Engineer: The target is a CENP-V/GFA domain-containing protein from Actinomycetes: MSTSGTELRSGGCLCGKIKFTVVGEPDYPHTCSCPHCQKLSGGPMMSWVSFPLVGLVWTGASGTPSWYYTFEGETKRGFCPSCGSQLCALDDGGDTIAITLSALDEATDLIPVNQSFRGDAVTWLPQVSDTRHSVVG

The starting nanobody, numbered sequentially along the chain, is: EVKLVESGGGLVQPGGSLRLSCAASGSISRFPRMGWYRQTPGKQRDLVADITDSGVTYYGDSVKGRFTISRDNTKNTVYLQMNSLKPEDTAVYYCYGLSFAQIAYWGQGTQVTVSS

Co-folded model of the target and the binder:
Amino acid sequence: MSTSGTELRSGGCLCGKIKFTVVGEPDYPHTCSCPHCQKLSGGPMMSWVSFPLVGLVWTGASGTPSWYYTFEGETKRGFCPSCGSQLCALDDGGDTIAITLSALDEATDLIPVNQSFRGDAVTWLPQVSDTRHSVVG
Amino acid sequence: EVKLVESGGGLVQPGGSLRLSCAASGSISRFPRMGWYRQTPGKQRDLVADITDSGVTYYGDSVKGRFTISRDNTKNTVYLQMNSLKPEDTAVYYCYGLSFAQIAYWGQGTQVTVSS
């Protein structure tokens, strides 16, 4: 059973210039092995969880992240321009923000329930197969 | 705004068939992945099946061979043909679409009940 959506969580980039708090029900913690996630992170996958956008507050001295559109006018990825940390993603006009699990200060309760793009995953790392039996909600 | 609307649920006898469909509308032009989860009372949602925009499919072990997923990218619609239904298939079936922003959009769910 997931925790209440009233819990405040915090996070930010490696250098501390971009920071945030989120309040709201976390949705769909998962990993992704698509080429975008591999190239942008430099790792074999990225991990994600979504929150209501209305509950997000940017609290760091540098304000909001820089944005890179992977699909112009539709989908963008947020990162810290000083340290490169990949923090979040948005669909324009949506009410939900995806946050990387690694950007959250504490996320041990947010267990991935699926791995997207398994066919693009590297072969030297075990797949996240057991998460298919544990669905948040 | 993104909206997913399921249809095709209902009551059916064991051994019967149902076809679910789910149409997405709104600002997302294409979902790299669409699919179905199901949930029974007191249990977590289980992945039933999903399909990429290029047609690569995945099926949960309990439905493999009985269910077939397909999609029409021009209509942003995903379909689930459910054959040889069993009482254990009784659940609320949720459509989802995963955006390139790694955000899952969920339908409201449609009830499938398999009983005599």

Analyst: All structures and binding changes here are computed predictions, not observations.

Engineer: The first step makes P32K in the binder's CDR1 and F100T, A101M and A104F in CDR3. What do those residues touch, and what happens?

Analyst: On the target, P32 rests against F117, F100 against F71 and T75, A101 against A89 and L90, and A104 against Y28. The calculation strongly disfavors the set and finds no reliable pose. Shrinking F100 while enlarging both alanines may spoil the fit.

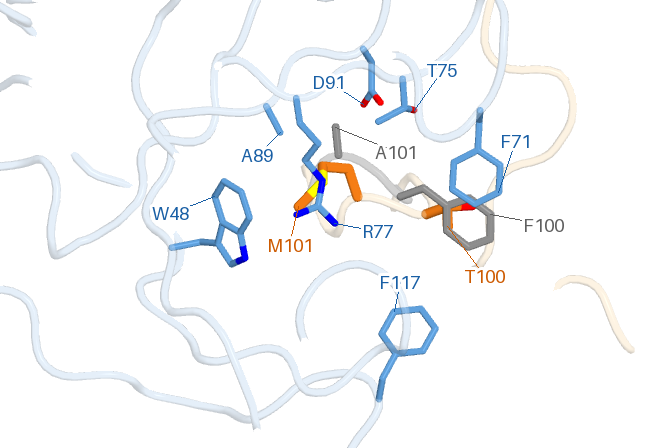
A101M and F100T near target F71, T75 and A89, with old side chains gray, new ones orange and target residues blue. In every panel, a dashed line is a polar contact in that particular model; a bond that most other predictions lack is treated as absent in the text.

Engineer: Back on the starting design, what about S29R, Y58W and A104W?

Analyst: S29 hydrogen-bonds to target E74, Y58 in CDR2 has no stable partner, and A104 meets target Y28. Predicted binding is reduced. The tryptophans reach target H133 and R132, but the pose shifts, and framework Y37 and W106 lose hydrogen bonds to target N114 and D27. The added bulk may displace the binder.

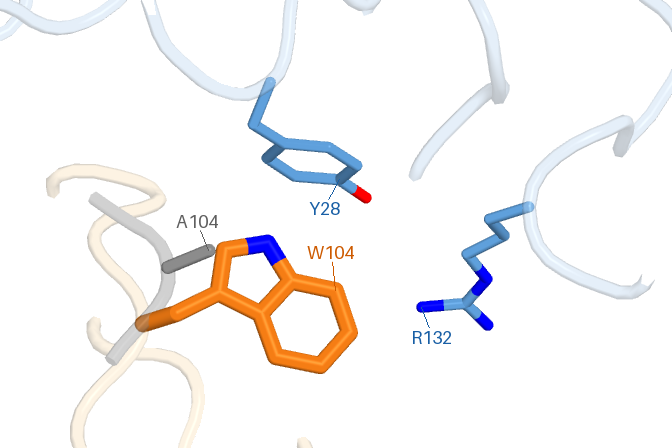
A104W with target Y28 and R132.

Engineer: And S27K, D50R and Y58R?

Analyst: S27 grazes target E74 and D92, D50 grazes N114, and Y58 is free. This scores below the start. None of the positive side chains finds a salt bridge, while Y37 and W106 again lose their hydrogen bonds, apparently a cost without compensation.

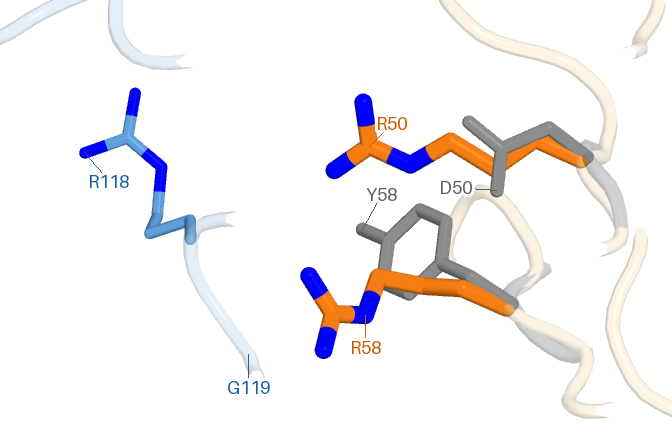
Y58R and D50R near target R118 and G119, with the old binder overlaid on the new pose.

Engineer: How do R30L, D50G and S99Y fare?

Analyst: R30 and D50 only brush target E74 and N114, whereas S99 hydrogen-bonds to D91. Predicted binding is greatly reduced, with no dependable pose. Tyrosine may not fit the serine's space, though the other mutations could contribute.

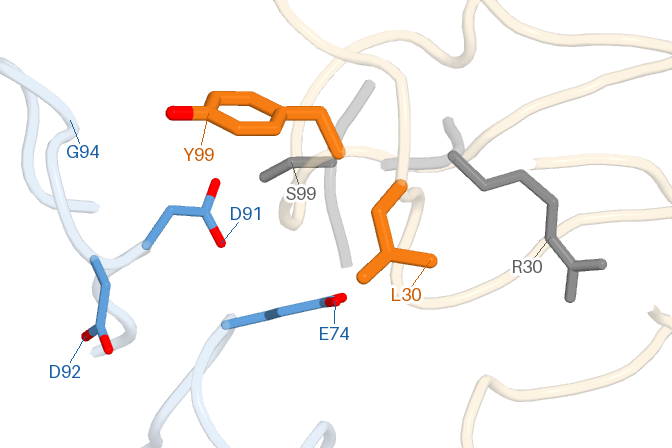
S99Y and R30L near target E74 and D91.

Engineer: Next come S27F, R30Q, F100K and I103F.

Analyst: S27 and R30 make glancing contact, F100 covers target F71 and T75, and I103 lies on T96, I97 and A98. The variant scores far below the start and cannot be placed confidently. Disturbing both hydrophobic CDR3 residues is a plausible cause.

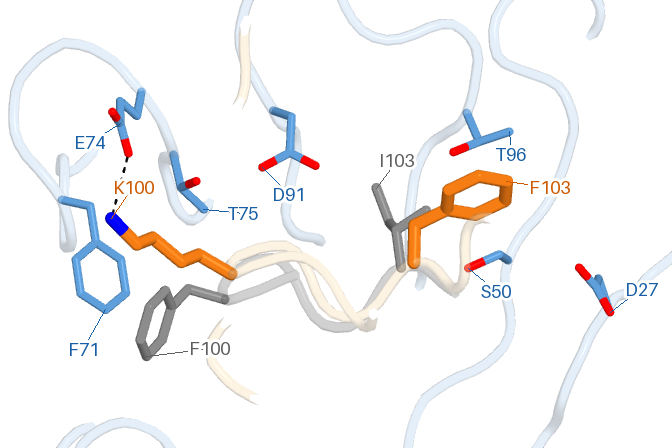
I103F and F100K near target F71, T75 and T96.

Engineer: What does T52D do alone?

Analyst: T52, in CDR2, has no lasting contact. The mutation is favored by the calculation and becomes the running best. D52 packs against target F117, Y58 meets R118, and D50 replaces Y37 in hydrogen-bonding to N114. The benefit seems to come from seating CDR2 on this loop region, since no salt bridge appears.

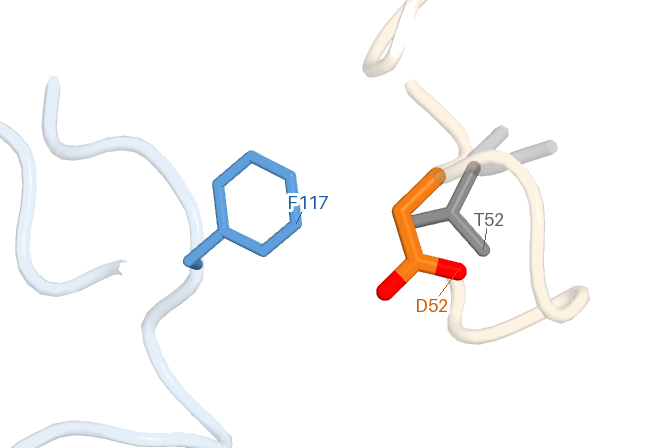
T52D with target F117.

Engineer: On top of that, R33L, S54K, V56I and Q102A?

Analyst: R33 touches target S116, while S54 and V56 are unengaged. Q102 hydrogen-bonds to H30 and lies against C32 and W48. Predicted binding is improved, so all four are carried forward. L33 adds contact with target F117, and K54 forms a salt bridge with D120. I56 skims G119, and A102 keeps only W48. The new packing and charge pairing may outweigh that loss and D52's closeness to the like-charged D120.

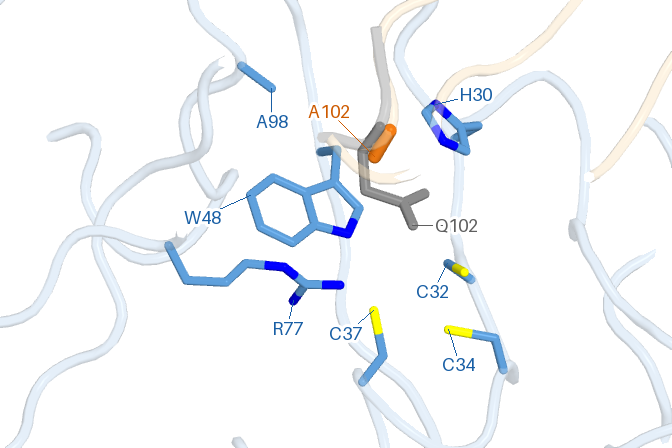
Q102A with target H30, C32 and W48.

Engineer: Then I28L, L98Y and F100V?

Analyst: I28 leans on target D91, L98 on Y28 and H30, and F100 on F71 and T75. This scores far below the running best. Y98 loses H30, and L33 loses S116. V100 keeps its partners, perhaps covering them less fully, but the contacts hardly explain so large a drop.

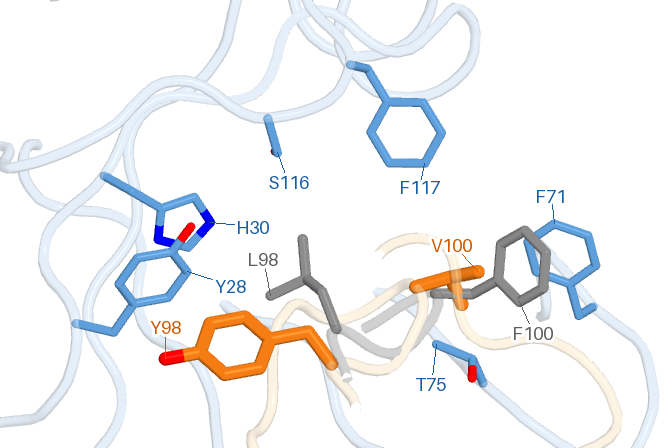
F100V and L98Y with target Y28, H30, F71 and T75.

Engineer: What about I28K, Y96Q and A102L?

Analyst: I28 touches target D91, Y96 barely reaches Y28 and N114, and A102 meets W48. The calculation favors the trio, making it the running best. K28 hydrogen-bonds to the target's D92 backbone, and Q96 to its Y28. L102 fills space by C32 and W48 and bonds through its backbone to H30, as A101 now does to D91. These gains probably outweigh the hydrogen bonds lost by S29 and Y105.

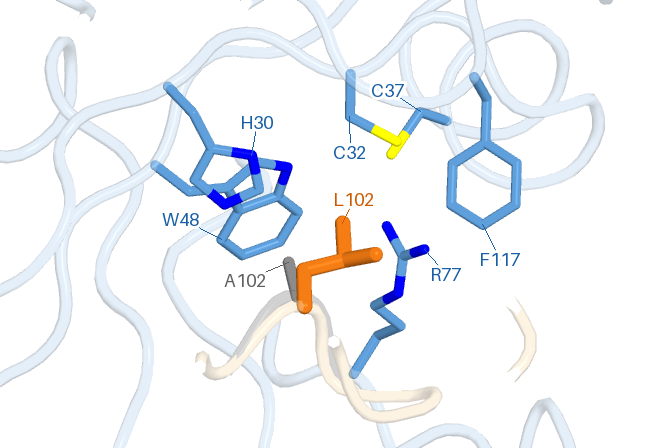
A102L with target H30, C32 and W48.

Engineer: Suppose we add L33I, D52L, K54R and I103V.

Analyst: L33 and D52 both touch target F117, K54 pairs with D120, and I103 spans T96 to A98. Predicted binding is reduced. F117 stays covered, but R54 loses the salt bridge and the shorter V103 loses I97. Either loss could matter, even where the substitution looks conservative.

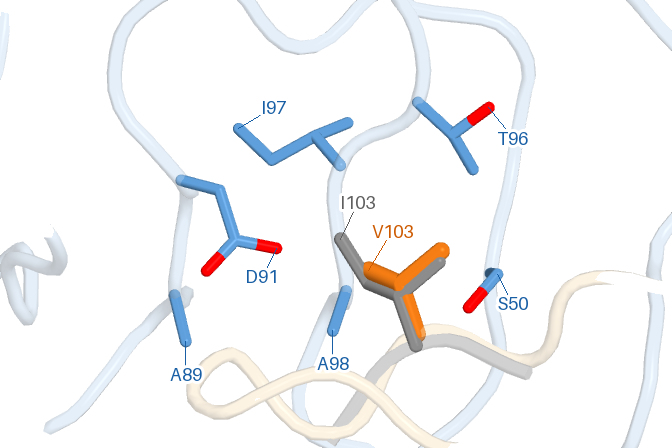
I103V with target T96, I97 and A98.

Engineer: And K28Y, L98T and L102M?

Analyst: K28 bonds to the target's D92 backbone, L98 rests on its Y28 and H30, and L102 engages H30, C32 and W48. The set is disfavored by the calculation. The new tyrosine and threonine scarcely touch the target, and M102 keeps the packing without the H30 bond. The thinner interface likely accounts for it.

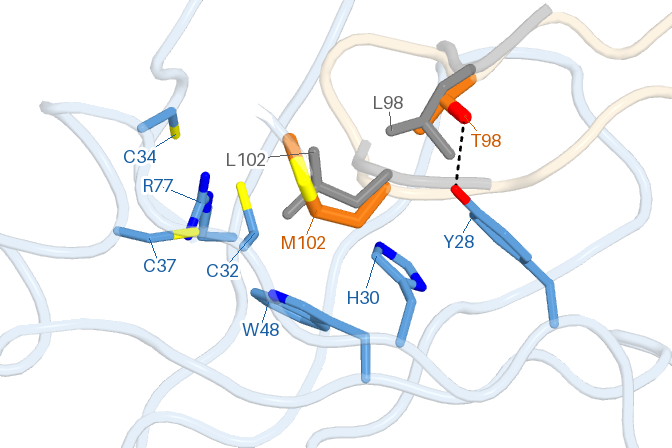
L102M and L98T with target Y28, H30, C32 and W48.

Engineer: What if L102Q alone restores the original glutamine?

Analyst: L102 has its backbone bond to target H30 and sits against C32 and W48. Predicted binding is essentially unchanged, and leucine stays. Glutamine serves the same partners, while K28 trades its D92 bond for salt bridges with target E74 and D91. The site appears to accept polar and nonpolar side chains.

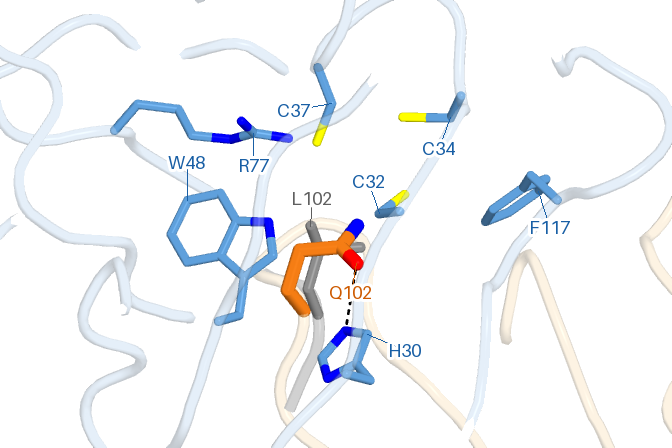
L102Q with target H30, C32 and W48.

Engineer: How about K28R, P32R, S99N and F100Y?

Analyst: K28 bonds to target D92 and S99 to D91, while P32 touches F117 and F100 touches F71 and T75. The result scores below the running best. R28 and Y100 preserve their contacts. R32 gains packing but approaches the positive target R77, and N99 loses the D91 bond. Repulsion and that missing bond are plausible costs.

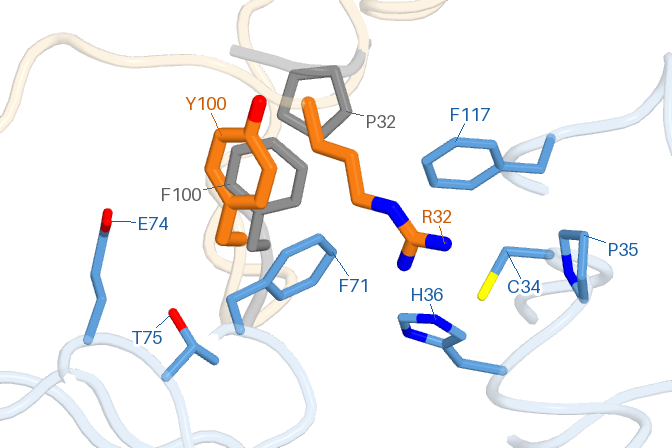
P32R and F100Y with target C34, F71, T75 and F117.

Engineer: Now I56V, S99A and I103L?

Analyst: I56 now rests on target G119, S99 bonds to D91, and I103 lies along T96 to A98. Predicted binding is sharply reduced. L103 keeps its partners and V56 loosens. A99 has no hydroxyl for D91, and both L98 and L102 lose their hold on target H30. The serine may help position CDR3, though it isn't tested alone.

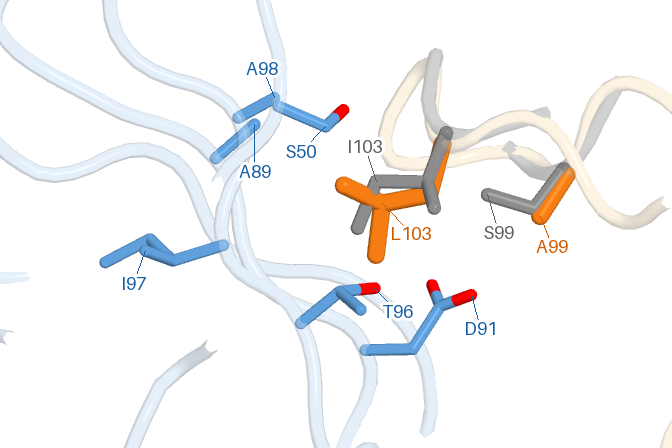
I103L and S99A with target D91, T96, I97 and A98.

Engineer: What does A101L do by itself?

Analyst: A101 nestles against target A89, L90 and D91, with a backbone bond to D91. The calculation disfavors the mutation. Leucine moves over to C34, H36, F71 and F117, while CDR2 loses the D52 contact with F117 and the K54 salt bridge. The original site seems too tight for leucine, forcing a rearrangement.

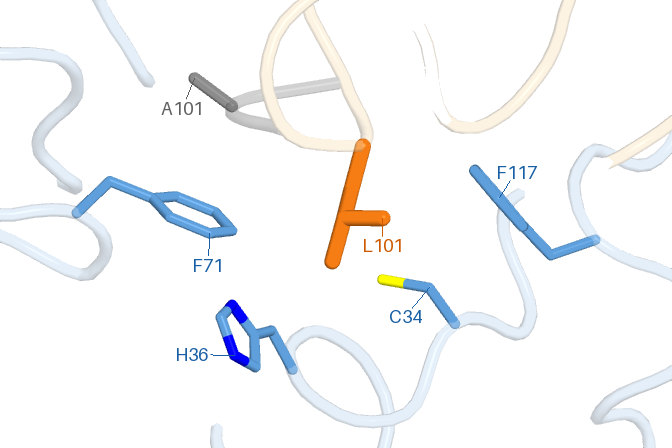
A101L with target C34, H36, F71 and F117, the old binder overlaid on the new pose.

Engineer: And I56T?

Analyst: I56 lies against target G119. Predicted binding is about the same, and isoleucine is retained. Threonine only brushes G119, suggesting this contact contributes little.

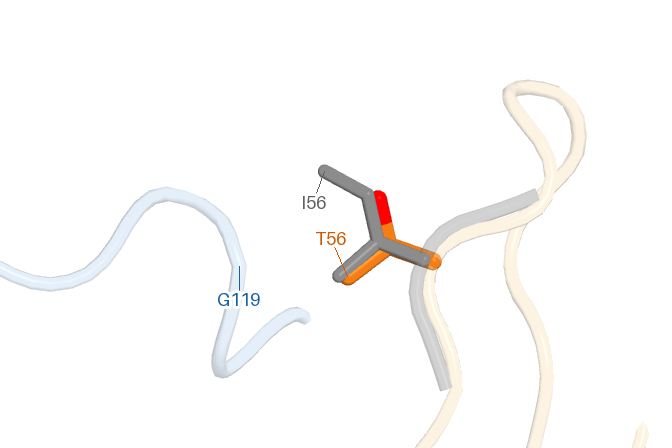
I56T with target G119.

Engineer: What about P32Y, L33Y, A101L and A104M?

Analyst: P32 and L33 share target F117, A101 sits by A89 to D91, and A104 meets Y28. This scores far below the running best, with no trustworthy pose. A101L is already disfavored alone, and further bulk probably worsens the crowding.

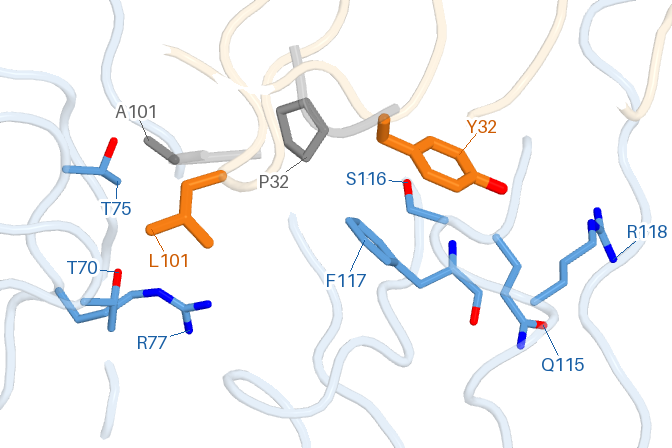
A101L and P32Y near target T75, R77 and F117.

Engineer: Which design comes out best overall?

Analyst: The one carrying I28K, R33L, T52D, S54K, V56I, Y96Q and Q102L. It scores far above the start, with a confidently predicted interface: EVKLVESGGGLVQPGGSLRLSCAASGSKSRFPLMGWYRQTPGKQRDLVADIDDKGITYYGDSVKGRFTISRDNTKNTVYLQMNSLKPEDTAVYYCQGLSFALIAYWGQGTQVTVSS

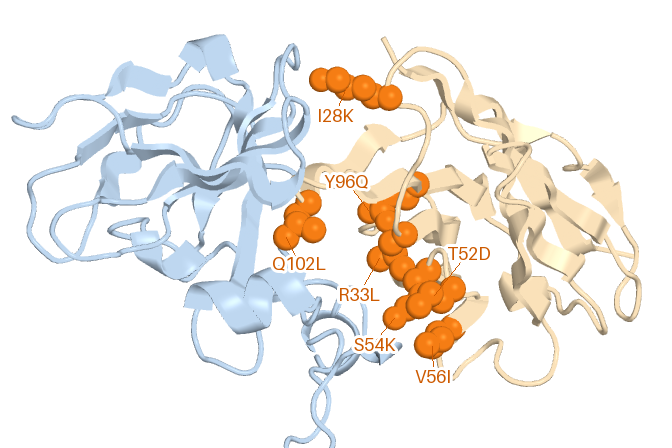
The final complex, with the target pale blue, the binder pale orange and side chains that differ from the start as orange spheres.

Engineer: So what does this target want from a binder?

Analyst: The predictions favor a closely fitted CDR3. That means leucine at 98 against target Y28 and H30, serine at 99 bonding to D91, phenylalanine at 100 over F71 and T75, and isoleucine at 103 along T96 to A98. Positions 101 and 104 appear to need small side chains, while 102 takes leucine or glutamine against C32 and W48.

Around that core, they favor P32, L33 and D52 against target F117, with lysines at 54 for D120 and at 28 near D91 and D92. Binder Y37, Q96 and W106 surround target Y28, and position 56 is tolerant.

They discourage enlarging the CDR3 alanines, removing the S99 hydroxyl, shrinking the hydrophobic residues and adding positive charge without an acidic partner. Most of these preferences are inferred from grouped mutations, so the evidence is firmest for aspartate at 52 and alanine over leucine at 101.